User: How does this antibody Fv sit on its target, Exodeoxyribonuclease 7 small subunit?
Target: MPKPSQSSPPASSDPNADVAALGYEEARDELVTVVARLEAGAATLEESLALWERGEALATRCQEWLDGARERLSAVRDTAARTTDTTDDDEEIR
Starting design: VH: QVQLVQSGAELKKPGSSVKVSCKASGYSFLGHTMNWVKQAPGQGLEWIGRITPAYELVHYNQDFKDKATLTVDKSTNTAYMELSSLRSEDTAVYYCARIDESGLADWGQGTLVTVSS VL: DIQMTQSPSTLSASVGDRVTITCKASENNDNPVSWYQQKPGKAPKLLIYGTDNLQTGVPSRFSGSGSGTDFTLTISSLQPDDFATYYCGQYRGYRFTFGQGTKVEVK

Reply: VH CDR-H3 lies along the target's Ser13 to Asp18, and VH Arg50 forms a salt bridge with Asp18. VH Tyr55 rests against helical residues including Glu30, Val34 and Arg37, while VL Tyr94 meets Leu22, Glu26 and Glu30. Numbering is sequential along each chain, and residues without VH or VL belong to the target. All structures and binding effects here are computed by a model, not measured.

User: What does VH G31L + VH L57Y + VL Y94R do?

Reply: It gives a large predicted loss. The model cannot place this mutant reliably, so its contacts are unknown. VL Tyr94 hydrogen-bonds to Glu30 and the Glu26 backbone, and arginine may be a poor substitute for that ring, but both VH mutations also add bulk at the interface.

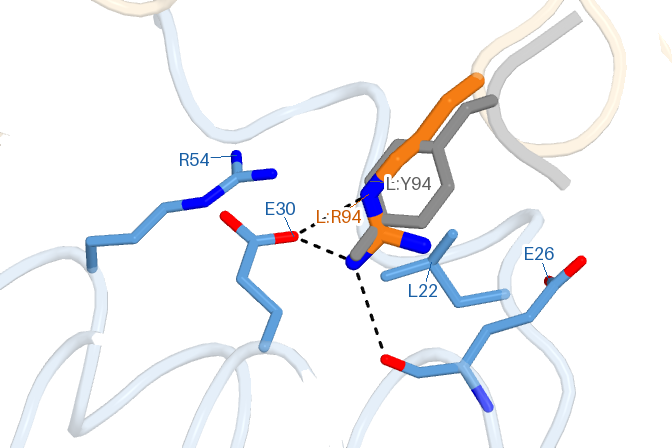
VL Y94R by target Leu22, Glu26, Glu30 and Arg54, with the old side chain gray, the new one orange and target residues blue. Each close-up shows one of several predicted models, with close polar atoms joined by dashes; the text goes by what most predictions agree on, which may be fewer bonds.

User: And VH D100T + VH E101Y + VL T56Q?

Reply: This mutant underperforms in silico. Both CDR-H3 positions lose their hydrogen bonds to the Asp14 backbone and now only graze the target, which suggests this loop needs closely fitting polar partners. VL position 56 stays out of contact, and a new bond from VL Asn31 to Lys3 apparently cannot compensate.

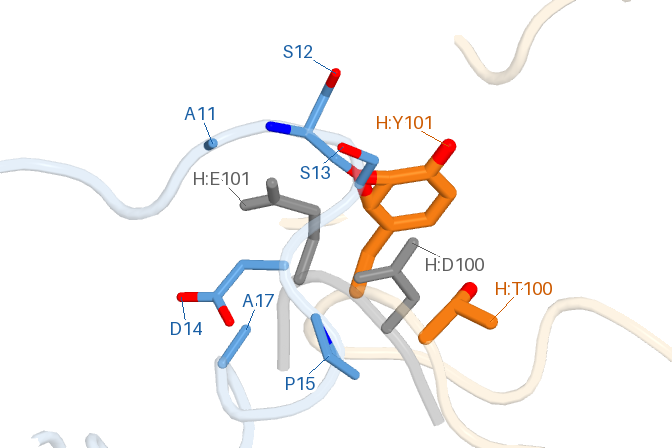
VH E101Y and VH D100T near target Ala11 to Pro15 and Ala17.

User: How about VH R50A + VH D100N + VL Y94D?

Reply: The predicted loss is large, with no trustworthy pose. VH Ala50 cannot form the salt bridge to Asp18, and VL Asp94 would bring negative charge toward Glu26 and Glu30. Either could hurt, and VH D100N cannot be judged separately.

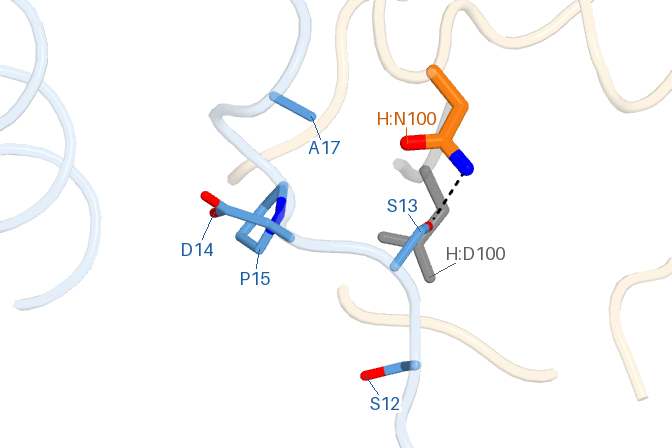
VH D100N near target Ser12 to Pro15 and Ala17.

User: What happens with VH L57T + VH S102D?

Reply: It underperforms badly in silico, and its placement is uncertain. VH Leu57 rests against Glu30, which the shorter threonine may not reach. VH Ser102 brushes Ala17, so aspartate there might sit uncomfortably near Asp18.

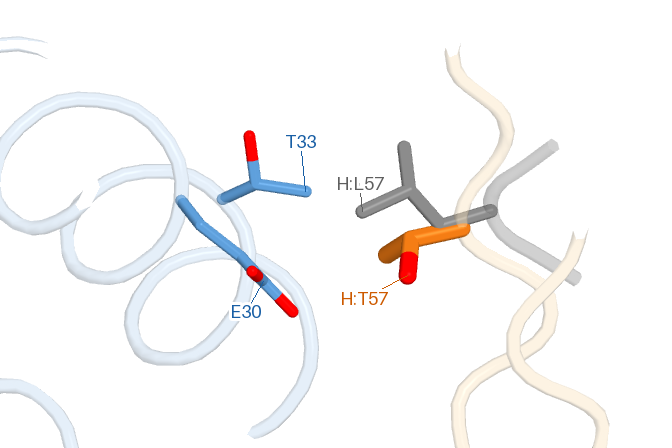
VH L57T beside target Glu30 and Thr33.

User: And VH L57N + VL Y94N?

Reply: That is a predicted loss. VH Asn57 only skims Glu30, and VL Asn94 gives up the tyrosine's hydrogen bonds and close fit. Despite new contacts from VH Tyr55 to Arg54 and VL Tyr91 to Asp18, the asparagines seem to cover this patch too thinly.

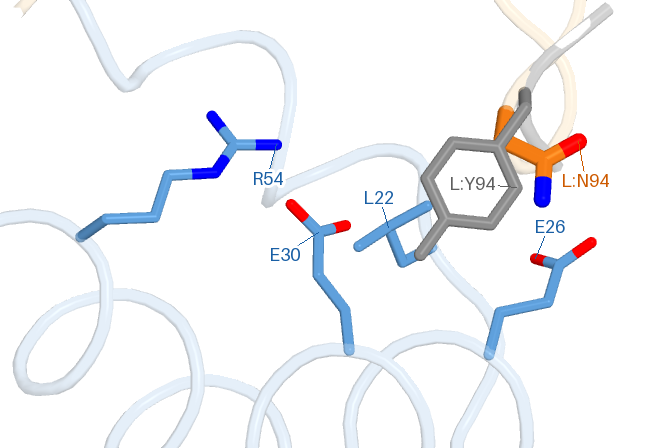
VL Y94N with target Leu22, Glu26, Glu30 and Arg54.

User: What about VH H32Y + VL G93F?

Reply: A large predicted loss follows, leaving no dependable structure. VH His32 lies against Pro15, and VL Gly93 makes a backbone hydrogen bond with Ala21. Phenylalanine might crowd that close approach, though this pair cannot separate the two mutations.

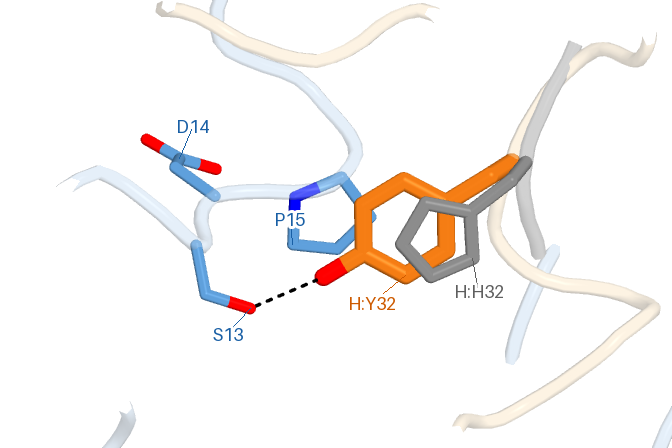
VH H32Y near target Ser13, Asp14 and Pro15.

User: How does VH Y55F + VL Y91T fare?

Reply: It underperforms heavily in silico, and the model settles on no clear pose. VH Phe55 lacks the hydroxyl that bonds to Glu30, while VL Thr91 removes a ring at the edge of Ala21. Which change matters is unresolved.

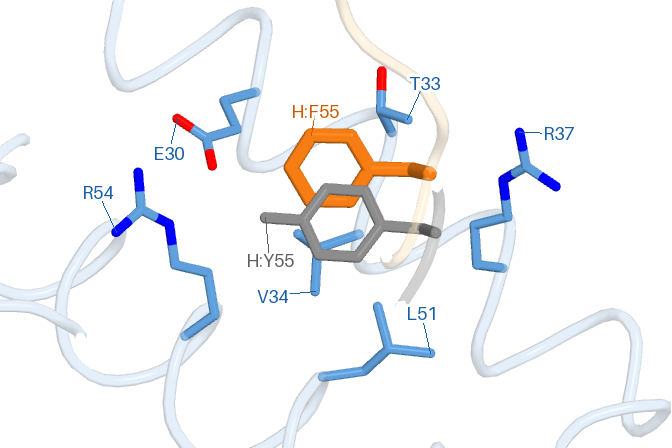
VH Y55F among target Glu30, Thr33, Val34, Arg37, Leu51 and Arg54.

User: And VH H32Y + VH Y55D?

Reply: This mutant outperforms the starting design in silico and becomes the current lead. VH Tyr32 keeps the Pro15 contact, adds Asp14 and hydrogen-bonds to the Ser13 backbone, while VH Thr52 now meets Arg54. VH Asp55 retains Val34 and a backbone bond to Arg37, but trades the Glu30 hydrogen bond for a nearby like charge. Some CDR-H3 bonds and the salt bridge from VH Lys74 to Glu47 also go. The reach of VH Tyr32 may help, but neither mutation is isolated.

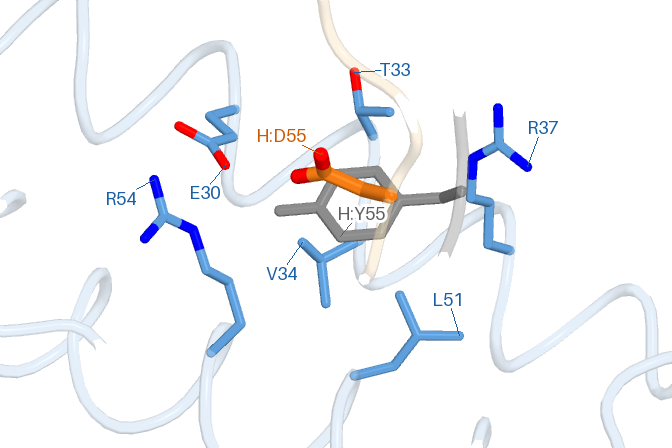
VH Y55D among target Glu30, Thr33, Val34, Arg37, Leu51 and Arg54.

User: On that lead, what does VH T52N + VH E101N do?

Reply: It brings a large predicted loss. VH Asn101 bonds to the backbone of Ala11, Ser12 and Asp14, but VH Asn52 loosens the Arg54 contact. The pose shifts, and CDR-H1 loses its bonds to Ser13 and Asn16, which may outweigh the local additions.

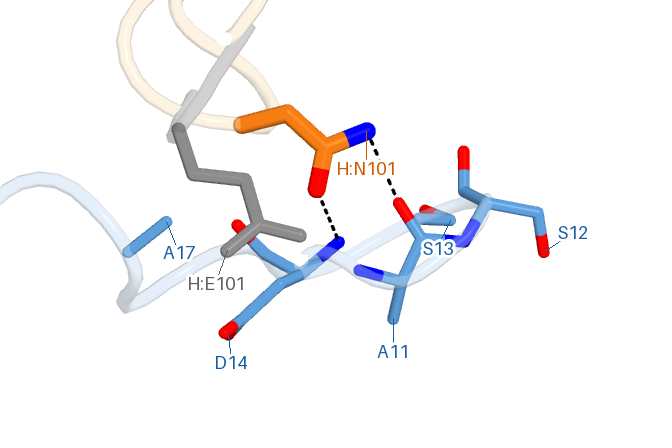
VH E101N near target Ala11 to Asp14 and Ala17.

User: What about VH L30I + VH I99L + VH E101N?

Reply: A predicted gain makes this the current lead. VH Asn101 bonds to the Ser12 and Asp14 backbone, and its neutral amide plausibly suits this acidic stretch better than glutamate. VH Leu99 reaches Asp18, which isoleucine did not steadily touch in the previous lead. VH Ile30 keeps Glu46 and Glu47 but releases Ala50. The credit is shared, although E101N appearing here casts suspicion on VH T52N in the previous mutant.

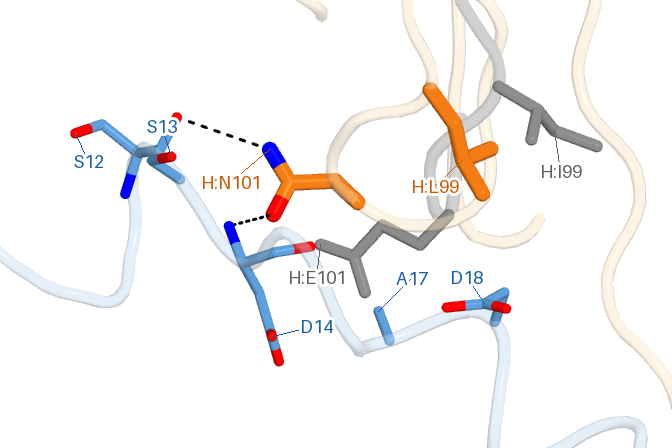
VH E101N and VH I99L near target Ser12 to Asp14, Ala17 and Asp18.

User: And VH I30L + VL R95S?

Reply: Predicted binding is essentially unchanged, so the current lead stays. Leucine meets Glu46 and Glu47 as isoleucine does, suggesting that either fits, and VL position 95 has no consistent contact. The salt bridge from VH Glu56 to Arg37 disappears without evident cost.

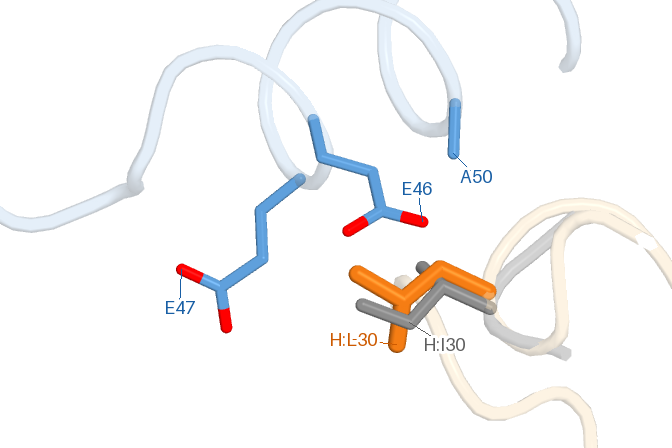
VH I30L beside target Glu46, Glu47 and Ala50.

User: How about VH I30W + VH Y32M?

Reply: It underperforms the current lead in silico. VH Trp30 leaves Glu46 and Glu47 and merely brushes Ala50, perhaps because it is too bulky. VH Met32 has neither the ring that rests on Pro15 nor the hydroxyl that bonds to Ser13, and it loses both contacts.

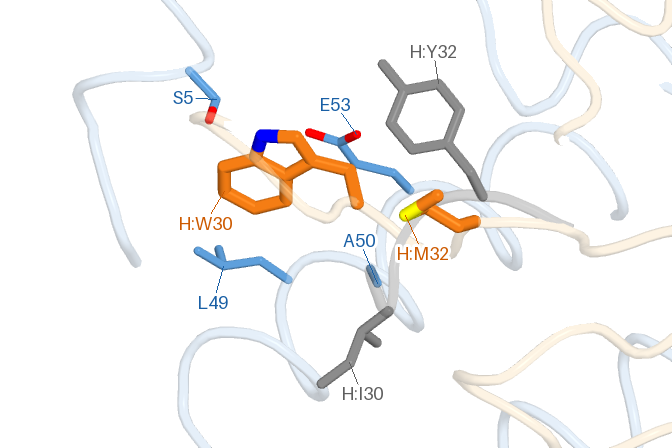
VH I30W and VH Y32M with target Ser5, Leu49, Ala50 and Glu53, the old binder overlaid on the new pose.

User: What comes of VH N101Q + VL Y91V + VL Y94W?

Reply: The result is a large predicted loss. VH Gln101, a carbon longer than asparagine, keeps the Ser12 bond but loses those to Asp14, and VH Ser102 lets go of the Ala17 backbone. VL Trp94 still covers Leu22 and Glu26 but without the tyrosine's hydrogen bonds. VL Val91 sits closer to Ala21, yet precise polar geometry seems to matter more.

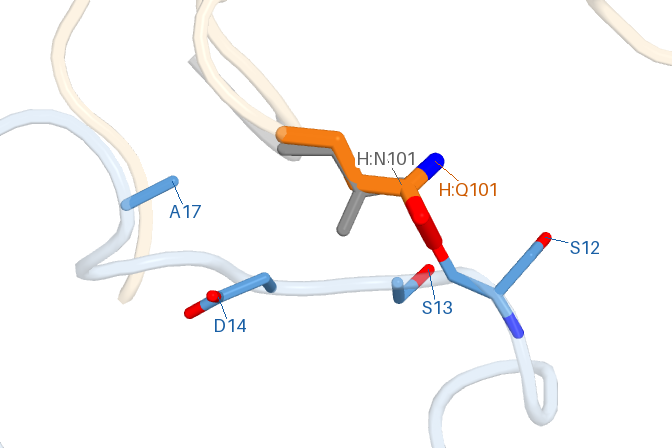
VH N101Q near target Ser12 to Asp14 and Ala17.

User: And VH S102V + VL N31V + VL Y91F?

Reply: This one underperforms by a wide margin in silico. VH Ser102 bonds to the Ala17 and Asp18 backbone, which valine's side chain cannot do, and the contact vanishes. VL Val31 loses Ala21, while VL Phe91 grazes it as before. The lost polar residues are the likelier cause.

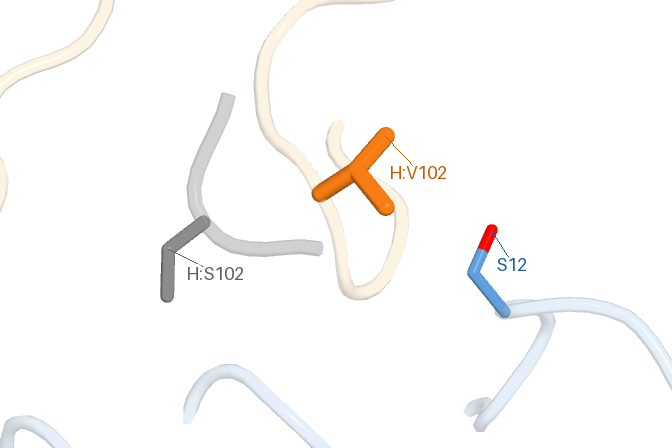
VH S102V with target Ser12, the old binder overlaid on the new pose.

User: What does VH E56Y + VH S102R + VL Y94S do?

Reply: The model predicts a large loss. VH Tyr56 touches Arg37 but cannot form a salt bridge. VH Arg102, probably too long for the serine's place, abandons Ala17 and Asp18. VL Ser94 bonds to Glu26 but loses Leu22 and Glu30.

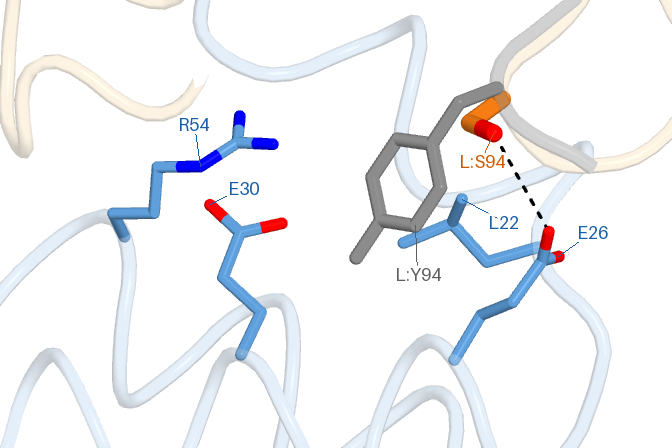
VL Y94S with target Leu22, Glu26, Glu30 and Arg54.

User: And VH D100T + VL Y91F?

Reply: It underperforms in silico. VH Thr100 keeps the hydrogen bonds to Ser13 and the Asp14 backbone, though it sits less snugly against Ser13, and VL Phe91 still skims Ala21. These small contact changes do not clearly explain the outcome.

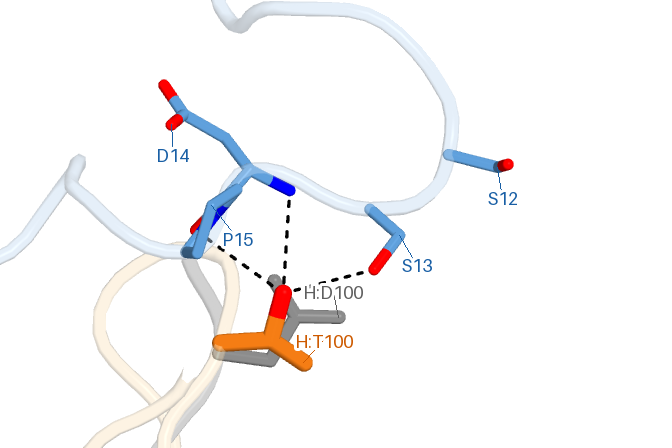
VH D100T near target Ser12 to Pro15.

User: Which design comes out best, and what does this target want?

Reply: The best carries VH L30I + VH H32Y + VH Y55D + VH I99L + VH E101N. It far outperforms the start in silico, with a confidently modelled interface.
Final design: VH: QVQLVQSGAELKKPGSSVKVSCKASGYSFIGYTMNWVKQAPGQGLEWIGRITPADELVHYNQDFKDKATLTVDKSTNTAYMELSSLRSEDTAVYYCARLDNSGLADWGQGTLVTVSS VL: DIQMTQSPSTLSASVGDRVTITCKASENNDNPVSWYQQKPGKAPKLLIYGTDNLQTGVPSRFSGSGSGTDFTLTISSLQPDDFATYYCGQYRGYRFTFGQGTKVEVK

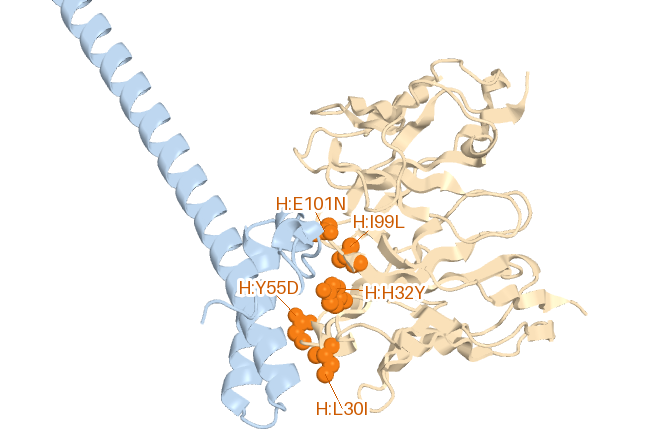
The final complex, with the target pale blue, the binder pale orange and side chains that differ from the start as orange spheres.

The predictions favor short polar side chains along the target's Ser12 to Asp18, where VH Asp100, Asn101 and Ser102 hydrogen-bond largely to backbone. Around them, they favor VH Tyr32 at Ser13 and Pro15, with VH Leu99 and the positive VH Arg50 at Asp18. On the helices, they favor VL Tyr94 for both its ring and its hydroxyl, VH Leu57 against Glu30, and leucine or isoleucine at VH 30. VH 55 accepts aspartate and need not be aromatic.

The patterns to avoid are bulk at VH 30, 31, 101 or VL 93, and replacing VH Ser102, VH Leu57 or VL Tyr94. Each accompanies predicted losses, but always alongside other mutations, so these preferences remain inferences.